Designing a nanobody against a NIPSNAP family protein

The target was a NIPSNAP family protein from Leisingera, possibly a single domain of it, and the binder was a nanobody of 115 residues. Both chains are numbered sequentially, without an antibody numbering scheme.

Target sequence: MLYDLRTYRCRPGTMRRQLDFYAEQGFDAQRRHLGEPLFYGSVETGDVNSYVHLWQYRDAADRQTRRAALYKDPDWLEYRTRGAAFGYQTEQHNTLLRPAAFWTPPHQD

Starting nanobody: QVQLVESGGGLVQAGGSLRLSCAASGFISSGATMAWYRQAPGKEREWVAAIYGGDGKKKYADSVKGRFTISRDNAKNTVYLQMNSLKPEDTAVYYCYVAGRLSYWGQGTQVTVSA

Modelled complex:
């Protein structure tokens, strides 16, 4: 299993607008290719103008294939274009993770 | 391990209807997203319809909106695609897809729509 932990930062005061925009125009397009995210939420303490989302894949080839399909989706392309024009996000960071050998994720399949 | 088996494809005249089925032969979480893709000769595989596991919402590509209906029977681990008002441009191999912790593809079923 391969996990992709993503942290997106927003200009102060814009995170709710970004999350509302994503919920309306990005979420369905993303999840129909990537599946349901394991977590999607805002940072409660610390860097409070950030939100975090976690995705799972079989491996790097699966991640590449699903993401390639996503980037050909007209709804996703429109979401990205409009998102760039709004400019709410200031930084994106991701970390690819492998699960520890002792750890089994909560059952989902 | 999960295997997906599509059925219901065939040859139909323009304006006709077909119903595709995709039966899963293993455990599929009720939270998994199920979808249909299609691939016409010489073209890339494209998304057609999805039913989301998280909230049961349904979405369609613009090219099929109003003509195709996706539905799901969780008790039978089966997803359906009702295709009405078929057009020659709907001719393709149709693939069932499940997006969960693991991703699964079916073998595909041919749909041919003659003028």
């Amino acid at each position: 299993m391969l996990y992709d932990l993503r942290t997106y930062r927003c200009r102060p005061g814009t995170m709710r607008r970004q999350l509302d925009f994503y919920a309306e125009q990005g979420f369905d397009a993303q999840r129909r290719h990537l599946g349901e995210p394991l977590f999607y939420g805002s940072v409660e303490t610390g860097d409070v103008n950030s939100y975090v989302h976690l995705w799972q894949y079989r491996d790097a080839a699966d991640r590449q294939t699903r993401r390639a399909a996503l980037y050909k989706d007209p709804d996703w392309l429109e979401y990205r274009t409009r998102g760039a024009a709004f400019g709410y996000q200031t930084e994106q960071h991701n970390t690819l993770l492998r699960p520890a050998a002792f750890w089994t994720p909560p059952h989902q399949d | 391990q999960v295997q997906l088996v599509e059925s219901g494809g065939g040859l139909v005249q323009a304006g006709g209807s077909l119903r595709l089925s995709c039966a899963a032969s293993g455990f599929i979480s009720s939270g998994a997203t199920m979808a249909w893709y299609r691939q016409a000769p010489g073209k890339e595989r494209e998304w057609v319809a999805a039913i989301y596991g998280g909230d049961g919402k349904k979405k369609y590509a613009d090219s099929v909106k109003g003509r195709f209906t996706i539905s799901r029977d969780n008790a039978k681990n089966t997803v359906y695609l009702q295709m009405n008002s078929l057009k020659p441009e709907d001719t393709a191999v149709y693939y069932c897809y499940v997006a969960g912790r693991l991703s699964y593809w079916g073998q595909g079923t041919q749909v041919t729509v003659s003028a």

The site on the target included helical residues D28, R31, R32, H33, D62, R66 and K72, strand residue Q56, and loop residues M1, G35, E36, P37, R58, Q108 and D109. Every structure and every effect on binding described here was computed rather than measured. Each step edited the nanobody and was compared with the baseline, the best design up to that point.

Step 1. G100R and L102F altered CDR3, where G100 grazed target Q56, R66 and D109, and L102 packed against target M1 and R58. Predicted affinity increased, and the pair entered the baseline. R100 touched target D109 and made a backbone hydrogen bond to target R66, while F102 kept the leucine's partners. Binder T33 and S103 also gained contacts. Fuller packing probably helped, though neither edit was tested alone.

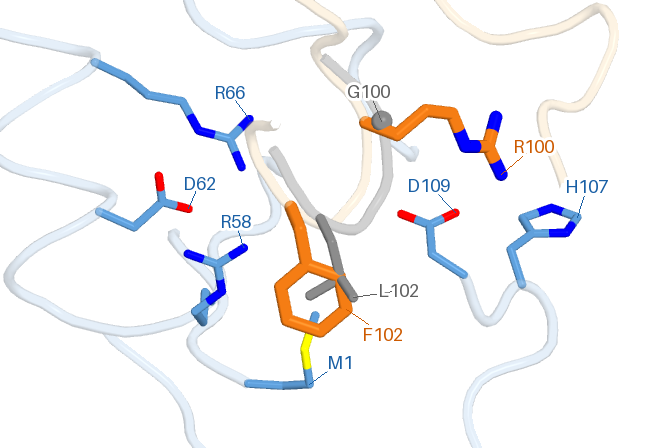
G100R and L102F near target M1, R58, R66 and D109, with old side chains gray, new ones orange and target residues blue. The close-ups each come from a single predicted structure, whose polar contacts are dashed; a bond that most other predictions lack is treated as absent in the text.

Step 2. T33V replaced a CDR1 threonine hydrogen-bonded to target E36, and G54Y a CDR2 glycine in marginal contact with it. This design ranked far better and became the baseline. V33 lay against target R32, G35 and E36. Y54 packed on that glutamate, and the backbones of binder G53 and Y54 both hydrogen-bonded to it. Together, the edits apparently traded one polar contact for a closer fit along this loop.

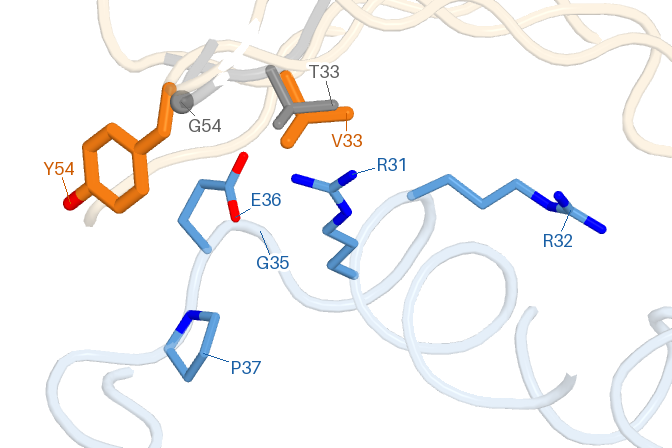
T33V and G54Y beside target R32, G35, E36 and P37.

Step 3. F27M exchanged the CDR1 ring that rested on target D109 for a flexible chain. The edit was predicted to impair binding and was dropped. M27 found no lasting contact, suggesting that a broad, rigid ring held the target's terminal residue better.

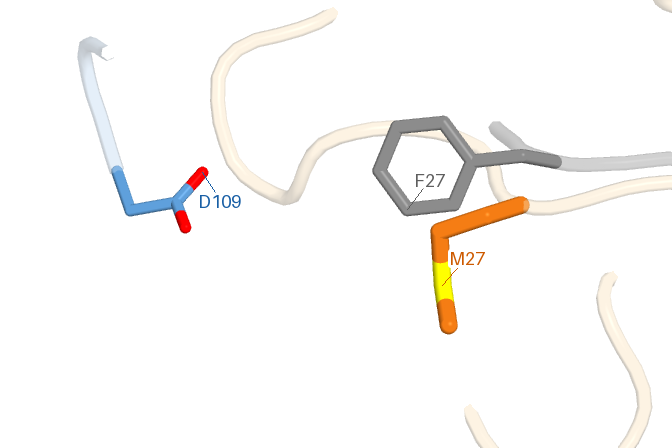
F27M near target D109.

Step 4. D55T in CDR2 was paired with S103P in CDR3. D55 formed a salt bridge with target R31 but sat near target E36, also acidic; S103 hydrogen-bonded to target D62 and touched R66. The pair was predicted to be highly damaging and was rejected. No reliable complex emerged, so the cause was uncertain, although threonine lacks the charge and proline the hydroxyl behind those bonds.

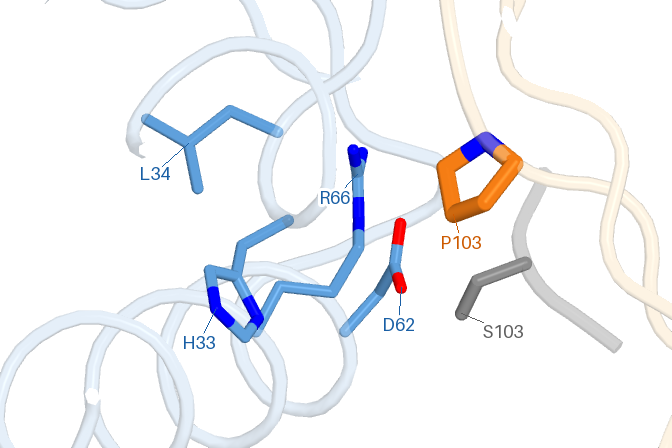
S103P among target H33, D62 and R66.

Step 5. G31Y added a ring to CDR1, where glycine only brushed target E36. This was predicted to be advantageous and was carried forward. Y31 packed against target D109, binder S29 gained a hydrogen bond to the same residue, and binder Y54 reached target P37. The tyrosine probably helped CDR1 enclose the target's tail.

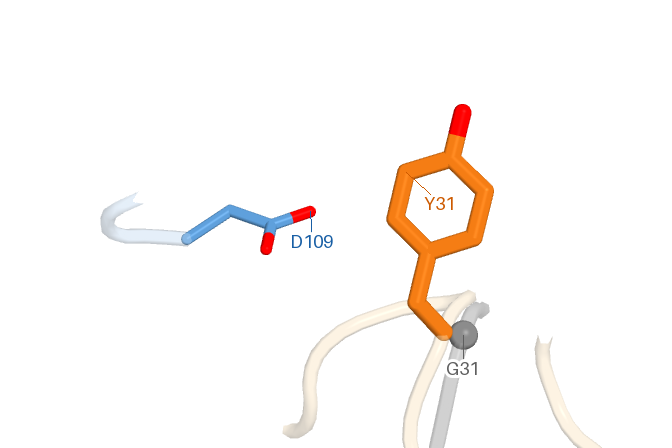
G31Y near target D109.

Step 6. G53Y in CDR2 and R100H in CDR3 changed residues whose backbones hydrogen-bonded to target E36 and R66, respectively. The pair was predicted to be tolerated, with no clear gain, so the baseline stood. H100 kept its backbone bond, which evidently did not require arginine. Y53 had no stable partner, and binder Y54 lost its bond to target E36 and its contacts with P37. Why these losses cost so little was unclear.

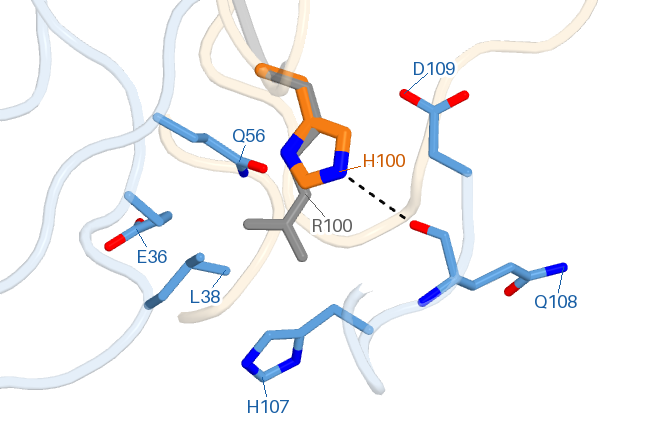
R100H with target Q56, H107, Q108 and D109.

Step 7. S30D and V33Y both fell in CDR1. S30 scarcely reached target D109, whereas V33 fitted against target R32, G35 and E36. Predicted affinity decreased sharply, and neither edit was kept. The complex could not be modelled with confidence. Tyrosine may have crowded the valine's space, or the new aspartate may have repelled target D109.

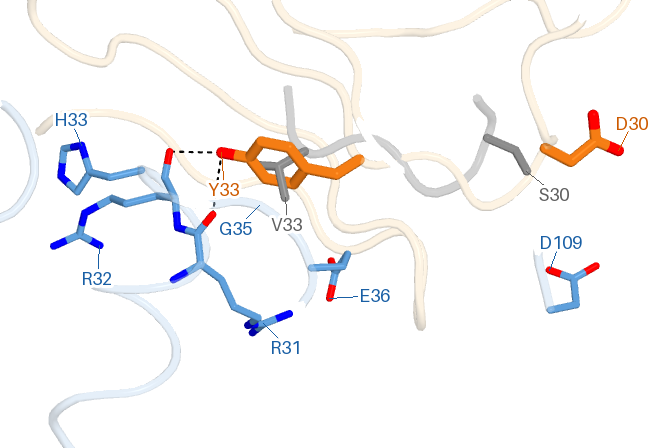
S30D and V33Y near target R32, G35, E36 and D109.

Step 8. Y54R replaced the CDR2 ring lying on target E36 and P37, and Y97F removed the CDR3 hydroxyl bonded to the backbone of target H33. The variant ranked worse and was set aside. R54 touched target E36 without forming a salt bridge, and F97 contacted target R66 instead of H33. Hydrogen bonds vanished at both positions and at binder G53 and R100, probably outweighing new contacts by binder R101 and S103.

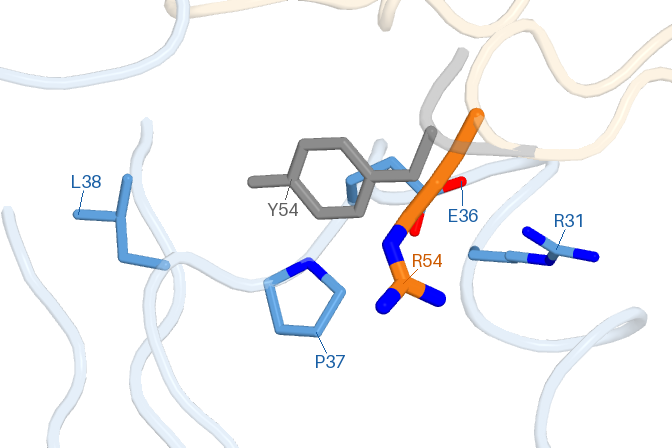
Y54R beside target R31, E36 and P37.

Step 9. Y31R changed the CDR1 tyrosine on target D109, while S103P changed the CDR3 serine bonded to target D62. Together they were predicted to impair binding severely and were discarded. Binder R31 formed a salt bridge with target D109, but binder S29 lost its packing there. P103 still touched target R66 but lost the bond to D62. The proline, shared with step 4, was a plausible cause, though never isolated.

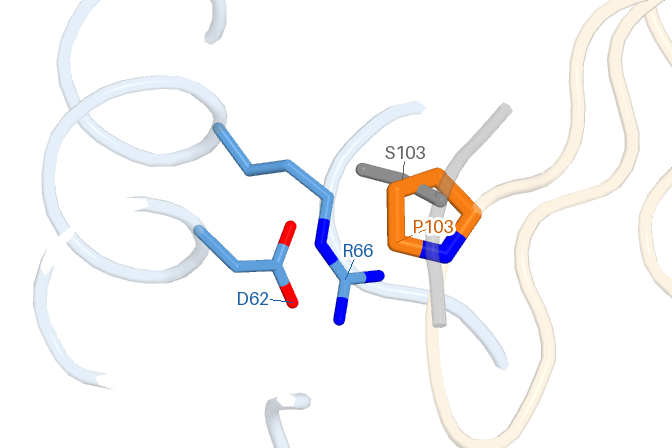
S103P near target D62 and R66.

Step 10. S29D altered the CDR1 serine hydrogen-bonded to target D109, and Y97V shortened the CDR3 tyrosine that reached target H33. The design ranked much worse, leaving the baseline unchanged. D29 placed a negative charge beside the target's aspartate, and V97 made no persistent contact. Repulsion and lost reach could each have contributed.

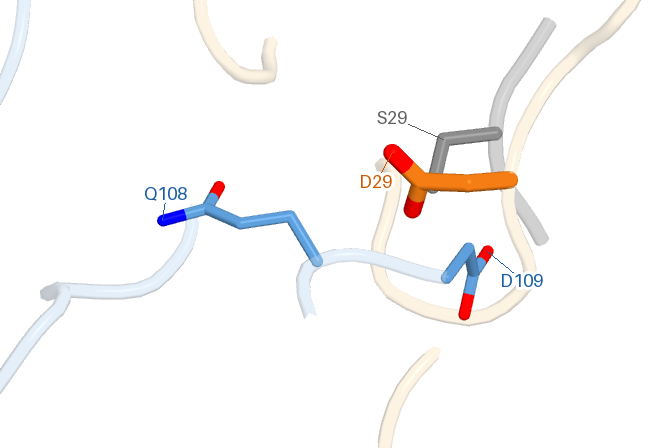
S29D beside target Q108 and D109.

Step 11. D55R reversed the CDR2 charge paired with target R31, and S103F enlarged the CDR3 residue touching target D62 and R66. The combination was predicted to be very damaging and was not retained. With no trustworthy pose, the explanation remained tentative: two arginines may have repelled each other, or the ring may have been too bulky.

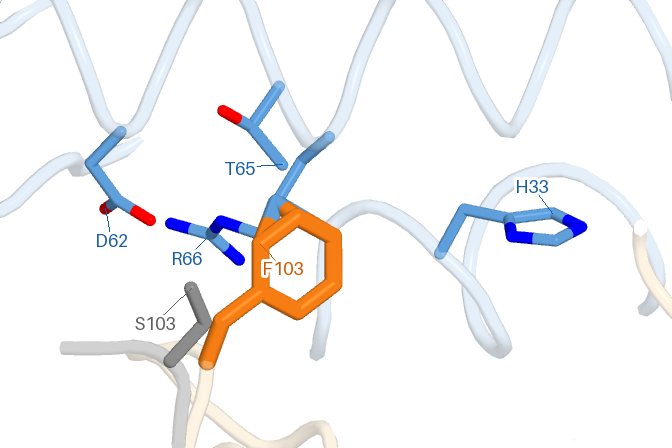
S103F among target H33, D62, T65 and R66.

Step 12. Y97R alone replaced the CDR3 tyrosine that packed on target H33 and bonded to its backbone. Predicted affinity fell steeply, so tyrosine stayed. No dependable binding pose was found. Considered with steps 8 and 10, this suggested that both ring and hydroxyl mattered, and a positive charge near target R32 and R66 may have added a penalty.

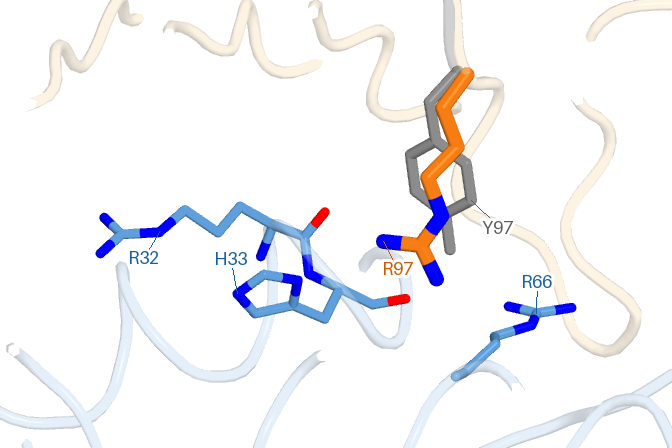
Y97R, overlaid on the baseline pose, with target R32, H33 and R66.

Step 13. Y52L changed a CDR2 tyrosine that lay across target D28, R31 and R32 and hydrogen-bonded to the D28 backbone. It ranked worse and was dropped. Leucine touched the same residues but could not make the bond, and binder A50 lost contact with target R32. Hydrophobic packing alone seemed insufficient.

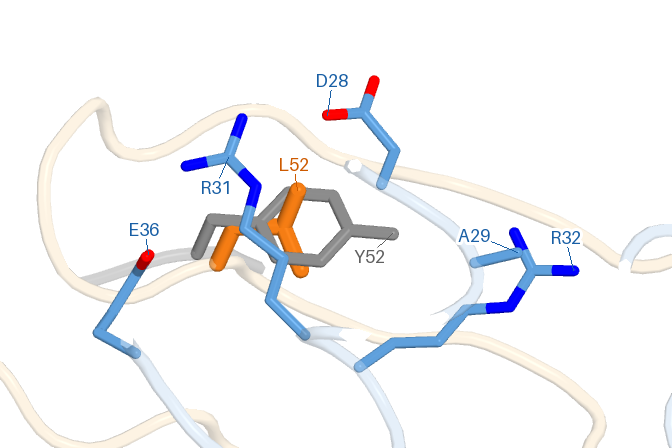
Y52L against target D28, R31 and R32.

Step 14. Y52F removed only the hydroxyl bonded to target D28, while F102M replaced the CDR3 ring on target M1 and R58. Predicted affinity decreased, and the baseline held. F52 lost the same contacts as leucine had, pointing again to the hydroxyl. However, M102 also lost target M1, so either edit could have been responsible.

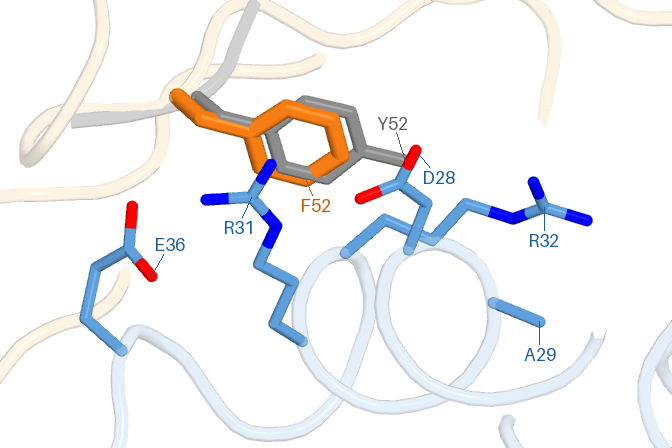
Y52F against target D28, R31 and R32.

Step 15. F27I and F102L substituted branched side chains for the CDR1 ring on target D109 and the CDR3 ring on target M1 and R58. The pair was predicted to be damaging and was rejected. I27 had no consistent contact, binder S29 lost its hydrogen bond, and L102 retained only target R58. Both positions appeared to suit aromatic rings, although leucine at 102 had reached target M1 in the starting design.

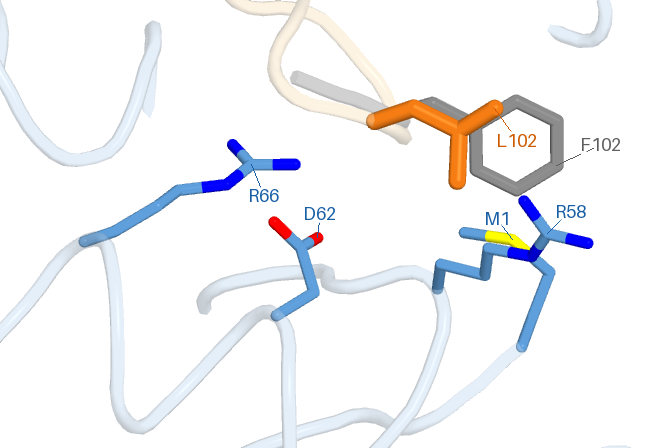
F102L near target M1, R58, D62 and R66.

Step 16. G53L and K57N both lay in CDR2. The G53 backbone bonded to target E36, and K57 formed a salt bridge with target D28 despite lying near R31. The variant ranked far worse and was discarded. It yielded no credible pose. Since tyrosine at 53 was tolerated in step 6, bulk alone was an unlikely explanation; the lost lysine charge may have mattered.

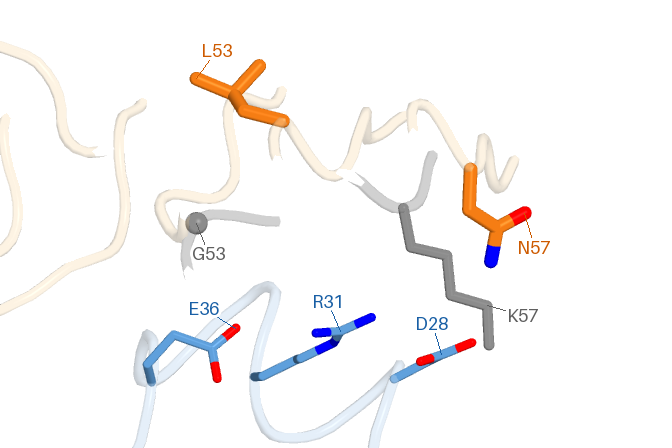
G53L and K57N near target D28, R31 and E36.

Step 17. S30R changed a CDR1 serine at the fringe of target D109, and A50N a CDR2 alanine packed on target R32. The edits were predicted to impair binding greatly and were not adopted. R30 gained no salt bridge, N50 hardly touched target R32, and binder S29 and K59 each lost a contact. Asparagine may have fitted poorly, but these modest changes did not fully explain so large a drop.

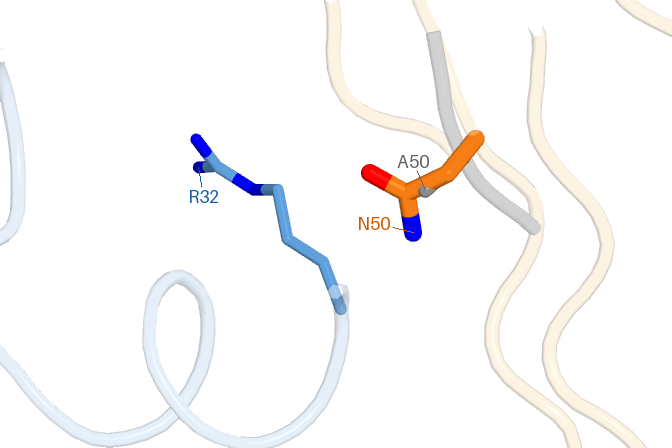
A50N beside target R32.

The best design was the one from step 5, carrying G31Y, T33V, G54Y, G100R and L102F. It ranked far better than the start, and its interface was predicted with confidence.

Final nanobody: QVQLVESGGGLVQAGGSLRLSCAASGFISSYAVMAWYRQAPGKEREWVAAIYGYDGKKKYADSVKGRFTISRDNAKNTVYLQMNSLKPEDTAVYYCYVARRFSYWGQGTQVTVSA

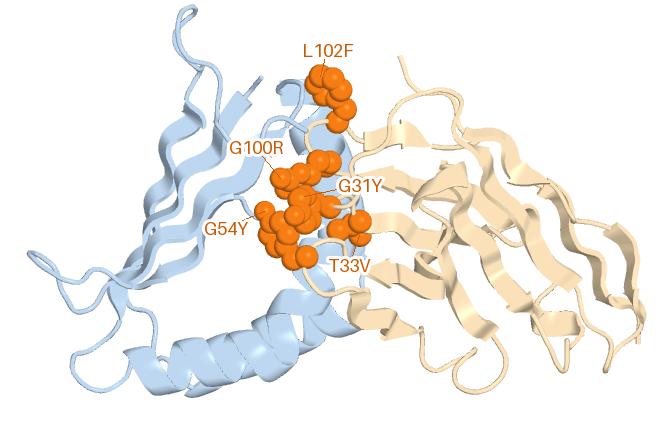
The final complex, with the target pale blue, the binder pale orange and side chains differing from the start as orange spheres.

Against this target, the predictions favored aromatic packing anchored by hydrogen bonds. Single edits gave the clearest support for binder F27 and Y31 on target D109, Y52 at target D28, and Y97 at target H33. Paired edits suggested a compact V33 and an aromatic Y54 along the target's E36 loop, F102 on target M1 and R58, and a small A50 against target R32. They also favored keeping binder S29 and S103 bonded to target D109 and D62, and the salt bridges from binder D55 and K57 to target R31 and D28. Position 100 accepted arginine or histidine. Binder Y37, E44, W47, K59 and R101 also contacted the target but went untested.

The predictions argued against removing these rings or hydroxyls and, less certainly, against acidic residues near target D109, bulk at binder 33, and proline or phenylalanine at binder 103.